Design review: a minibinder against a Nitrospinaceae cyclic nucleotide-binding domain-containing protein

Target sequence: MSSKTIKYRNGQVILKEGEETHEAYIIMTGNVIISNNGVTIASLGENEIFGELSWLQHTPRSATVTAQGDDVSLRVINSEDAERFMKHNPKALIPLLKLVAARLQSTLKKVGYNPINT

Starting binder, 67 residues: QFLSLEELKRRAGSRKGVARALKEIVESAFRRARRYAEEGATDEEVEEMLRVIGRLSSYREELLAQQ

Predicted complex (target, then binder):
């Protein structure tokens, strides 16, 4: 699998909302800020993945991703390489599903869909 | 074809119902992914699972956009 590591400085835009790019990224060092329409919606750190929605849905970028700090480095996950890897290694679907499910669960709690209540 | 978040809300009728439906989708997806890990999967089965995972990610984004 051919992949590249790309370094960013504080404030550099990595992904821009509306772009028709589909690579996913894993954070090797540092942090990124996720924003939508100028509103920060998340901060991600080392070993976290972003950009997966555009890959999984074949849609334009839904959010802007910006480097936080001067020590940000990312590994690019090419969408075709990732899909081919999973076809040959279906067990890799489990960690991806765990990531997405955990994020969905956390979001449900945040926005008031928490089944644990009164 | 997957239900949109709005269609899911209408069918479930409540926030608890939506949460329950999403949890059922997630649990079903885990059962299938575990089967694939143990028994293997066709290319089409992997593609279908990727679409399910993508739909869950899309539901999350839609939920965030509505707050």
């Amino acid at each position: 699998m051919s992949s590249k590591t790309i370094k960013y400085r504080n404030g550099q835009v990595i992904l821009k909302e509306g772009e028709e790019t589909h690579e996913a990224y894993i954070i090797m060092t540092g942090n990124v800020i996720i924003s939508n329409n100028g509103v920060t919606i998340a901060s991600l750190g080392e070993n976290e993945i972003f950009g997966e929605l555009s890959w999984l849905q074949h849609t334009p970028r839904s959010a802007t991703v910006t480097a936080q700090g001067d020590d940000v480095s990312l590994r690019v996950i090419n969408s075709e390489d990732a899909e081919r890897f999973m076809k040959h290694n279906p067990k890799a679907l489990i960690p991806l599903l765990k990531l997405v499910a955990a994020r969905l669960q956390s979001t449900l709690k945040k926005v008031g869909y928490n089944p644990i209540n009164t | 074809q997957f239900l949109s978040l709005e269609e899911l809300k209408r069918r479930a009728g409540s926030r608890k119902g939506v949460a329950r439906a999403l949890k059922e989708i997630v649990e079903s997806a885990f059962r299938r992914a575990r089967r694939y890990a143990e028994e293997g999967a066709t290319d089409e089965e992997v593609e279908e699972m990727l679409r399910v995972i993508g739909r869950l990610s899309s539901y999350r984004e839609e939920l965030l956009a509505q707050q």

The site centred on a hydrophobic helical surface formed by target Leu93, Leu97, Val100, Ala101, Leu104 and Leu108. Around it lay target Glu83 and Lys87 at one end, Val111 and Tyr113 at the other, and a polar flank of Glu52, Gln57, Arg103 and Thr107. The binder met this surface with its second and third helices.

All structures and effects on binding described here were computed, and none was measured in a laboratory. Each mutant was made from the incumbent, the best design up to that point, and compared with it.

1. In the predictions, E47D, M49S and S58G together appeared neutral, and the starting design remained the incumbent. All three lay in binder helix 3. Asp47 kept the salt bridge to target Lys87 but no longer packed against it, Ser49 still met target Leu93, and position 58 stayed marginal. The shorter side chains may have been tolerated because their main partners were retained.

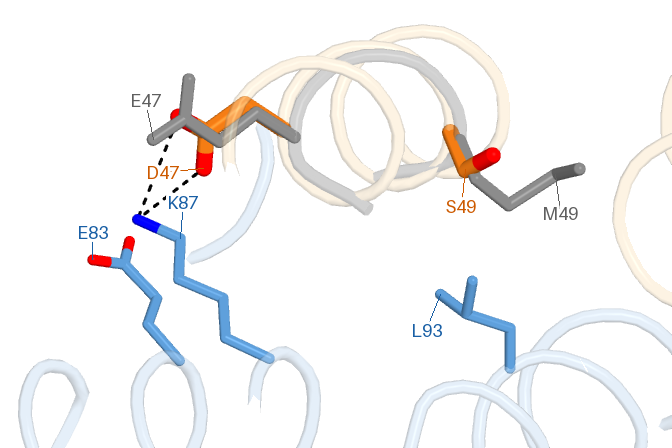
E47D and M49S are shown with target Glu83, Lys87 and Leu93, with old side chains in gray, new ones in orange and target residues in blue. Only one of the repeated predictions is pictured each time, with dashes for its possible hydrogen bonds; the description keeps to bonds found in a majority of the models.

2. R15Y, V26K and Q67V had no clear net effect on predicted binding and were not kept. In binder helix 2, Tyr15 gave up the arginine's hydrogen bond to the target Val111 backbone and its contact with target Tyr113. Lys26 added contact with target Leu104 and a hydrogen bond to target Gln105, while the terminal Val67 stayed against Val111. Gains and losses may have cancelled.

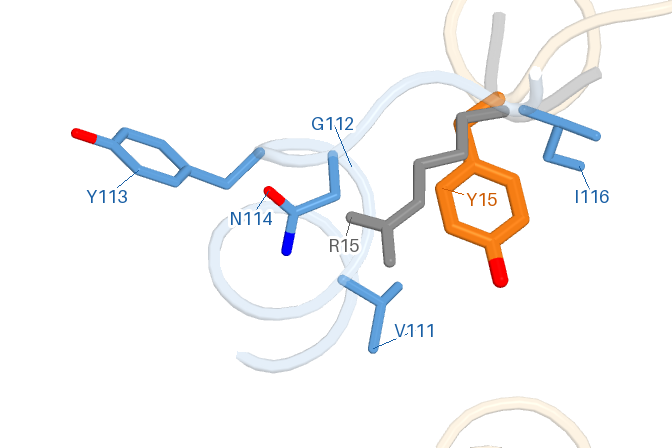
R15Y is shown beside target Val111, Gly112 and Tyr113.

3. In the modelled complex, the V46D mutant bound less favorably than the incumbent and was dropped. Binder Val46, in helix 3, had rested against target Met86 and Lys87, whereas the aspartate only grazed target Leu93. The salt bridge to Lys87 also moved from binder Glu47 to Asp43. The likely cost was putting a charge, which prefers water, where nonpolar packing had been.

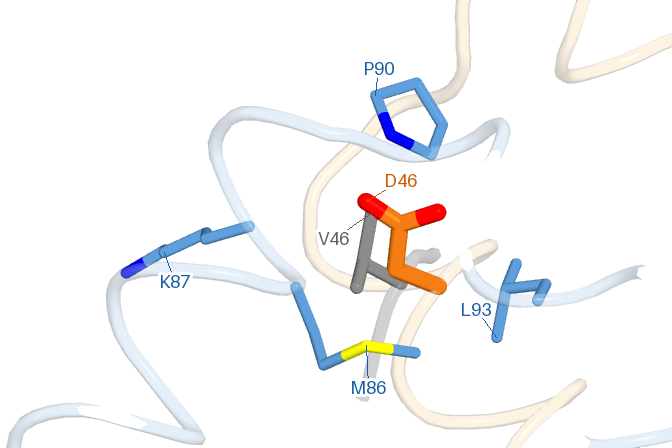
V46D is shown among target Met86, Lys87, Pro90 and Leu93.

4. S57E appeared to leave computed binding about level, so the incumbent stood. Binder Ser57, in helix 3, had hydrogen-bonded to target Glu52. The glutamate lay against target Val100 instead, as did binder Leu56, while binder Glu61 lost contact with target Leu53. The new packing may have made up for the missing hydrogen bond.

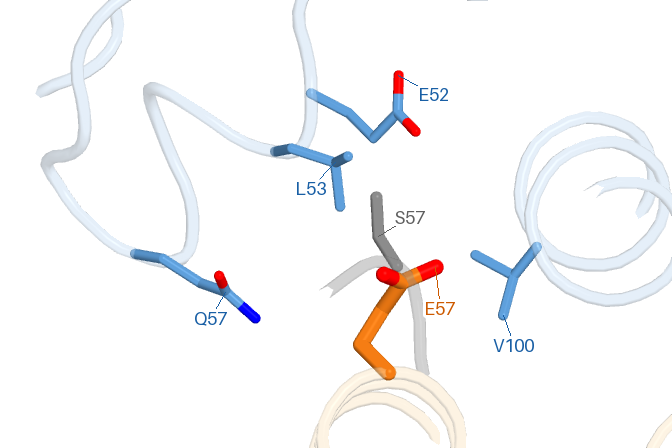
S57E is shown with target Glu52, Leu53, Gln57 and Val100.

5. The prediction for E47W, L56Y and E61I was unfavorable, and these helix 3 mutations were discarded. Binder Trp47 lost the salt bridge to target Lys87, and Ile61 barely reached target Leu53, which the glutamate had contacted. Binder Tyr56 added target Leu97 and Val100 to the existing contact with Leu104. That broader coverage apparently did not offset the losses, though no single mutation could be blamed.

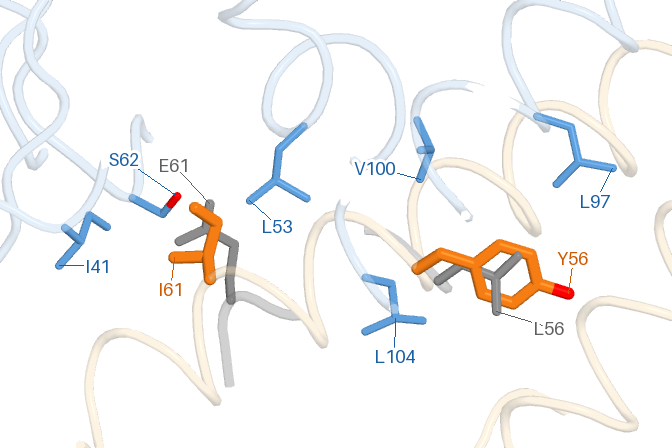
L56Y and E61I are shown with target Leu53, Leu97, Val100 and Leu104.

6. The mutant carrying E24R, R60D and E61M was predicted to bind more favorably and became the incumbent. In binder helix 3, Asp60 kept the arginine's hydrogen bond to target Thr107 and its contacts with target Arg103 and Leu104, replacing a positive charge beside Arg103 with a negative one. Binder Met61 stayed on target Leu53 and reached target Ala63, nonpolar partners suited to its flexible side chain. Position 24, in binder helix 2, made no lasting target contact in either form. Better charge matching and packing were both plausible causes, but they were not separated.

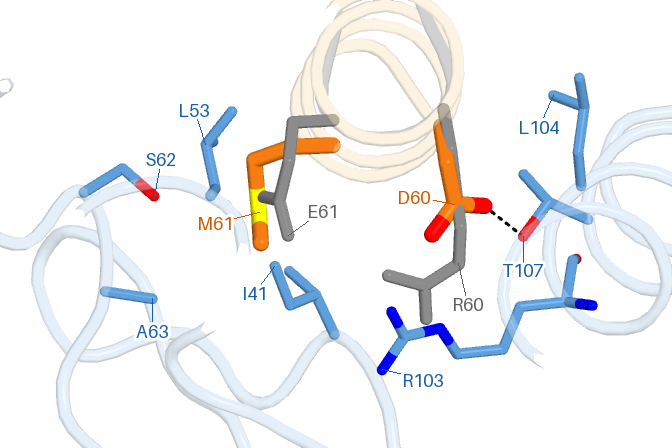
R60D and E61M are shown with target Leu53, Ala63, Arg103, Leu104 and Thr107.

7. F30V, A41V and D60I appeared to compromise modelled binding and were rejected. In binder helix 2, Phe30 had spanned target Leu97, Lys98 and Ala101, of which valine reached only Leu97. Binder Ile60 packed more widely than aspartate but could not hydrogen-bond to target Thr107. Val41, in the binder's loop, stayed on target Pro90. Losing either the ring or the polar contact could have accounted for the decline.

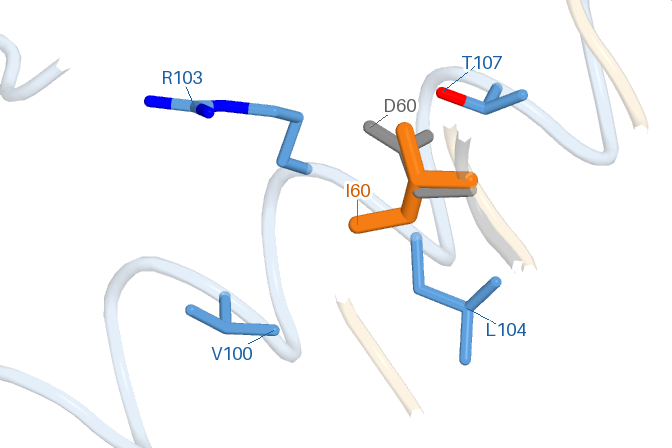
D60I is shown with target Val100, Arg103, Leu104 and Thr107.

8. L22K, R51P and L63A were predicted to be strongly unfavorable and were not retained. The mutant could not be placed reliably on the target, so its contacts were unknown. Previously, binder Leu22 in helix 2 and Leu63 in helix 3 had both met target Leu108 and its neighbors, while binder Arg51 only brushed target Gln57. A charge in that hydrophobic cluster, a cavity left by alanine and a proline within helix 3 were all possible causes.

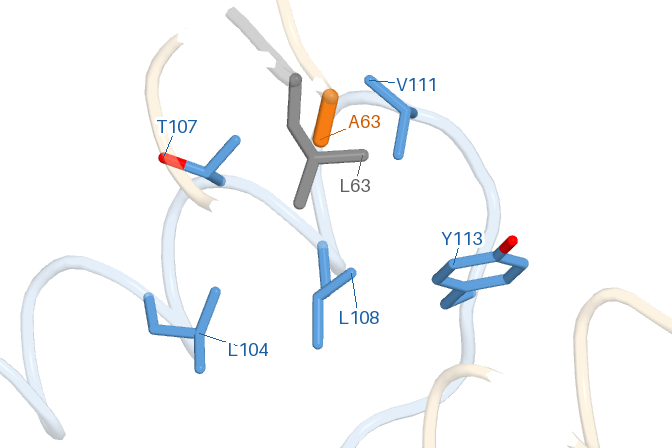
L63A is shown with target Thr107, Leu108, Val111 and Tyr113.

9. As modelled, the K16E, L22I and V26I mutant bound more favorably and replaced the incumbent. In binder helix 2, Ile22 preserved the contacts with target Leu104 and Leu108, and the larger Ile26 extended from target Ala101 to Gln105. Binder position 16 stayed peripheral, shifting from target Tyr113 toward Asn114. Binder Tyr59 also came against Leu104, suggesting that the set improved the fit along the target helix.

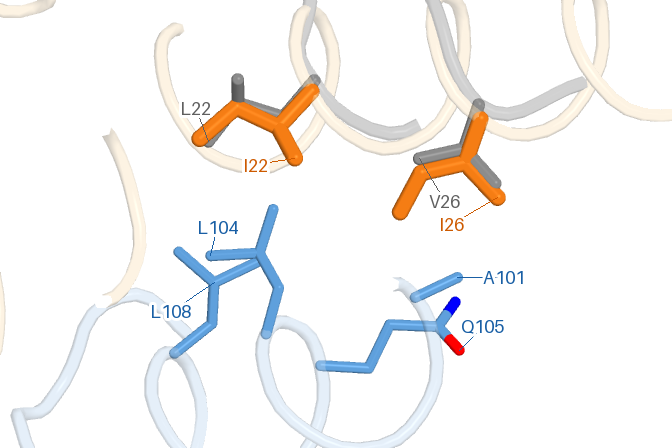
L22I and V26I are shown with target Ala101, Leu104, Gln105 and Leu108.

10. S57W appeared to weaken predicted binding and was set aside. The tryptophan kept contact with target Leu53 and reached target Val100 and Arg103, but lost the serine's hydrogen bond to target Glu52. Binder Ile53 also came away from target Leu56, and binder Met61 from target Leu53. Since glutamate had given up the same bond without penalty, disruption by the bulky ring seemed the better explanation.

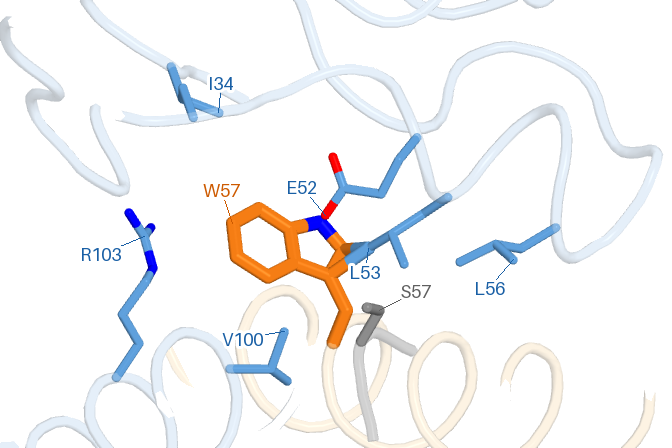
S57W is shown with target Glu52, Leu53, Leu56, Val100 and Arg103.

11. The computed effect of R55T, S57D and Q67W was unfavorable, leaving the incumbent in place. Binder Asp57 exchanged the hydrogen bond to target Glu52 for a salt bridge to target Arg103, and binder Ile53 and Met61 lost the same contacts as with S57W. Binder Trp67 gained target Lys110 but lost a hydrogen bond to the target Ile41 backbone. Thr55, like the arginine, hardly touched target Gln57. The new salt bridge apparently did not repay the losses.

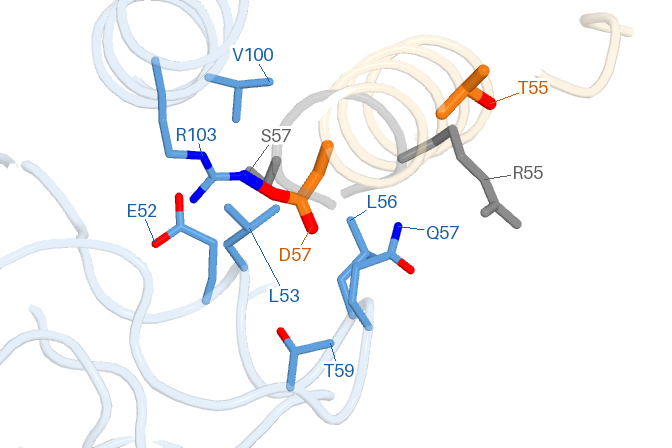
S57D and R55T are shown with target Glu52, Leu53, Gln57 and Arg103.

12. With E47A, Y59V and D60E, the modelled design bound less favorably and was not carried forward. Binder Ala47 lost the salt bridge to target Lys87, and Val59 barely reached target Leu104, where the tyrosine had packed. Binder Glu60 kept both the hydrogen bond to target Thr107 and the salt bridge that Asp60 by then made with target Arg103. The two truncations were therefore the more obvious suspects, although the longer acid could not be cleared.

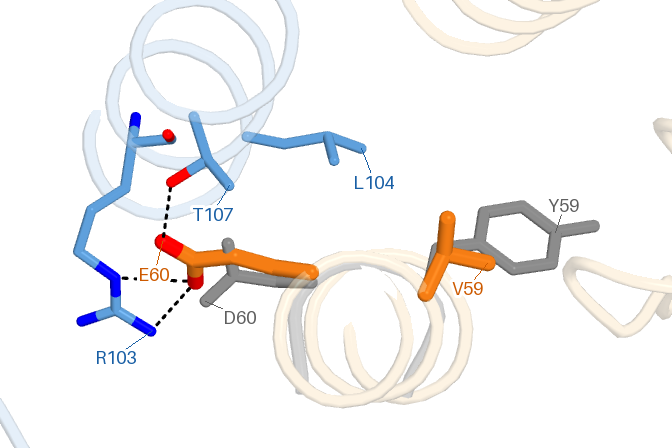
D60E and Y59V are shown with target Arg103, Leu104 and Thr107.

13. R55V appeared to boost predicted binding greatly and gave a new incumbent. Both arginine and valine at this helix 3 position only skimmed target Gln57. Next door, binder Gly54 gained a backbone hydrogen bond to Gln57, and binder Glu47 no longer sat close to the like charge of target Glu83. The helix may have settled differently, but the contacts did not explain so large a gain, and the same hydrogen bond had appeared in mutants 10 and 11.

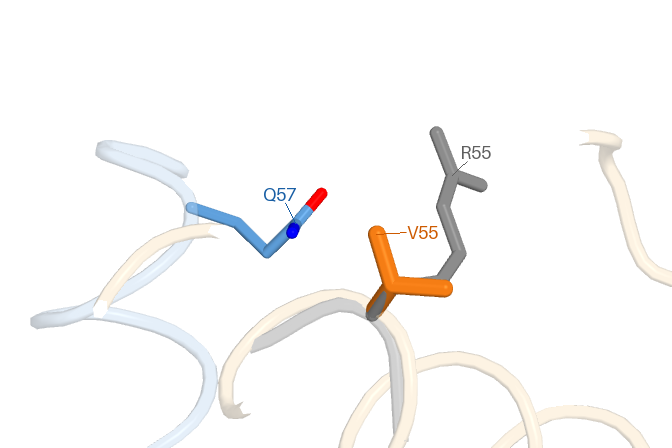
R55V is shown beside target Gln57.

14. A41V, D60E and L64P came out strongly unfavorable in the prediction and were dropped. Binder Leu64, late in helix 3, had contacted target Ile41, Ala42 and Thr107, whereas proline met Thr107 and Val111. Binder Glu60 kept the hydrogen bond to Thr107 but lost the salt bridge to target Arg103. Binder Val41 stayed on target Pro90, while binder Val46 lost Pro90 and Leu93. Proline lacks the backbone hydrogen that a helix uses, so distortion was a plausible contributor.

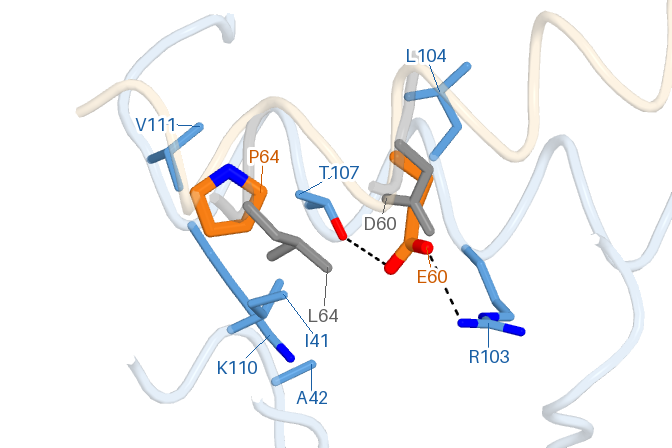
D60E and L64P are shown with target Ile41, Ala42, Arg103, Thr107 and Val111.

15. In the computed complex, the R20N, L56A and D60A mutant bound far less favorably and was rejected. Binder Ala60 kept contact with target Leu104 but lost the polar bonds to target Arg103 and Thr107. Binder Ala56 barely reached Leu104, and Asn20 in helix 2 lost the arginine's faint contact with the target's tail. Binder Arg15, Val18 and Ile22 also lost interactions, suggesting that this whole end of the interface had loosened.

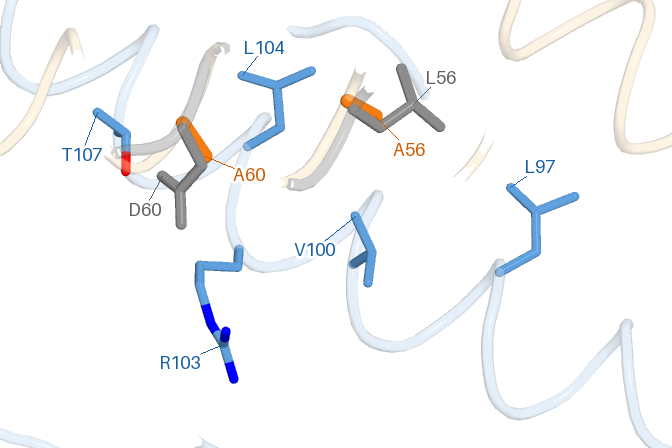
D60A and L56A are shown with target Val100, Arg103, Leu104 and Thr107.

16. E16R, A41S and S57D appeared to compromise predicted binding severely, and the incumbent stood. Binder positions 16 and 41 kept their respective target partners, Ile116 and Pro90. Binder Asp57 again traded target Glu52 for Arg103, while binder Leu50 and Ile53 both lost target Leu56. The echo of mutant 11 suggested that aspartate here disturbed nearby packing, though it was never tested alone.

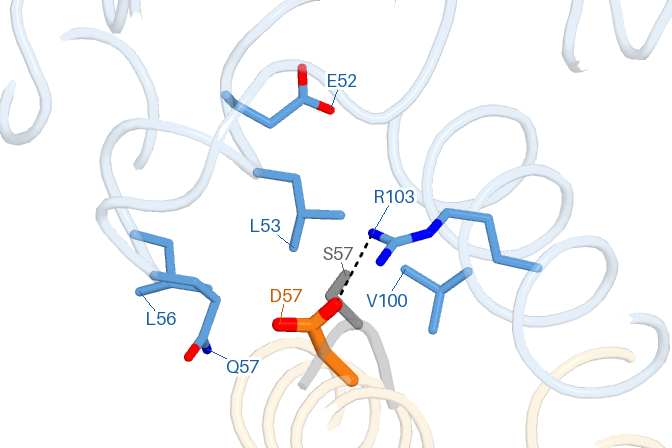
S57D is shown with target Glu52, Leu53, Leu56, Gln57 and Arg103.

17. A29Y had essentially no effect on modelled binding and was not adopted. The tyrosine, in binder helix 2, lay against target Leu97 just as alanine had. Binder Asp60 gained a hydrogen bond to the target Leu104 backbone, but binder Phe30 lost target Ala101 and Gly54 lost its bond to target Gln57. There seemed to be room for a ring but no net benefit.

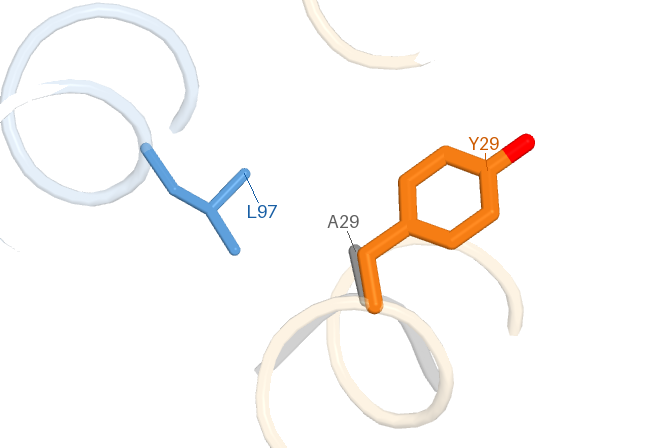
A29Y is shown beside target Leu97.

The best design overall was mutant 13, which carried K16E, L22I, E24R, V26I, R55V, R60D and E61M. It was predicted to bind far better than the starting design, with a confidently modelled interface.

Final sequence: QFLSLEELKRRAGSREGVARAIKRIIESAFRRARRYAEEGATDEEVEEMLRVIGVLSSYDMELLAQQ

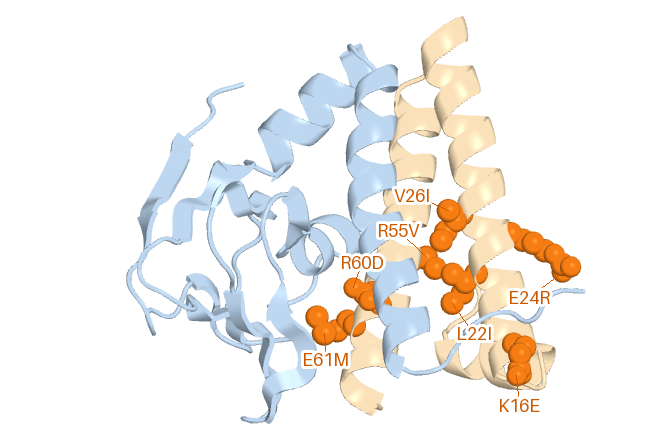
The final complex is shown with the target in pale blue, the binder in pale orange and side chains that differ from the start as orange spheres.

The predictions favored a continuous nonpolar face against the target surface from Met86 to Leu108. Binder Ile22, Ile26 and Phe30 supplied it from helix 2, and Val46, Leu50, Ile53, Leu56, Tyr59 and Leu63 from helix 3. Binder Met61 and Leu64 extended it toward target Leu53 and Ile41. Around that face, the favored designs had an acid at binder position 47 for target Lys87, aspartate at 60 for target Arg103 and Thr107, and serine at 57 for target Glu52, although glutamate was tolerated there. Valine in place of arginine at binder position 55 gave the only gain traceable to one mutation, despite scarcely meeting the target.

The clearest things to avoid in the binder were aspartate at 46 and tryptophan at 57, each unfavorable alone. With less certainty, because the mutations came in groups, the predictions also disfavored proline in helix 3, lysine at 22, aspartate at 57, replacing Asp60, and shrinking the side chains at 30, 56, 59 or 63. Extra contacts or a new salt bridge generally brought no predicted benefit when they came at the expense of established packing.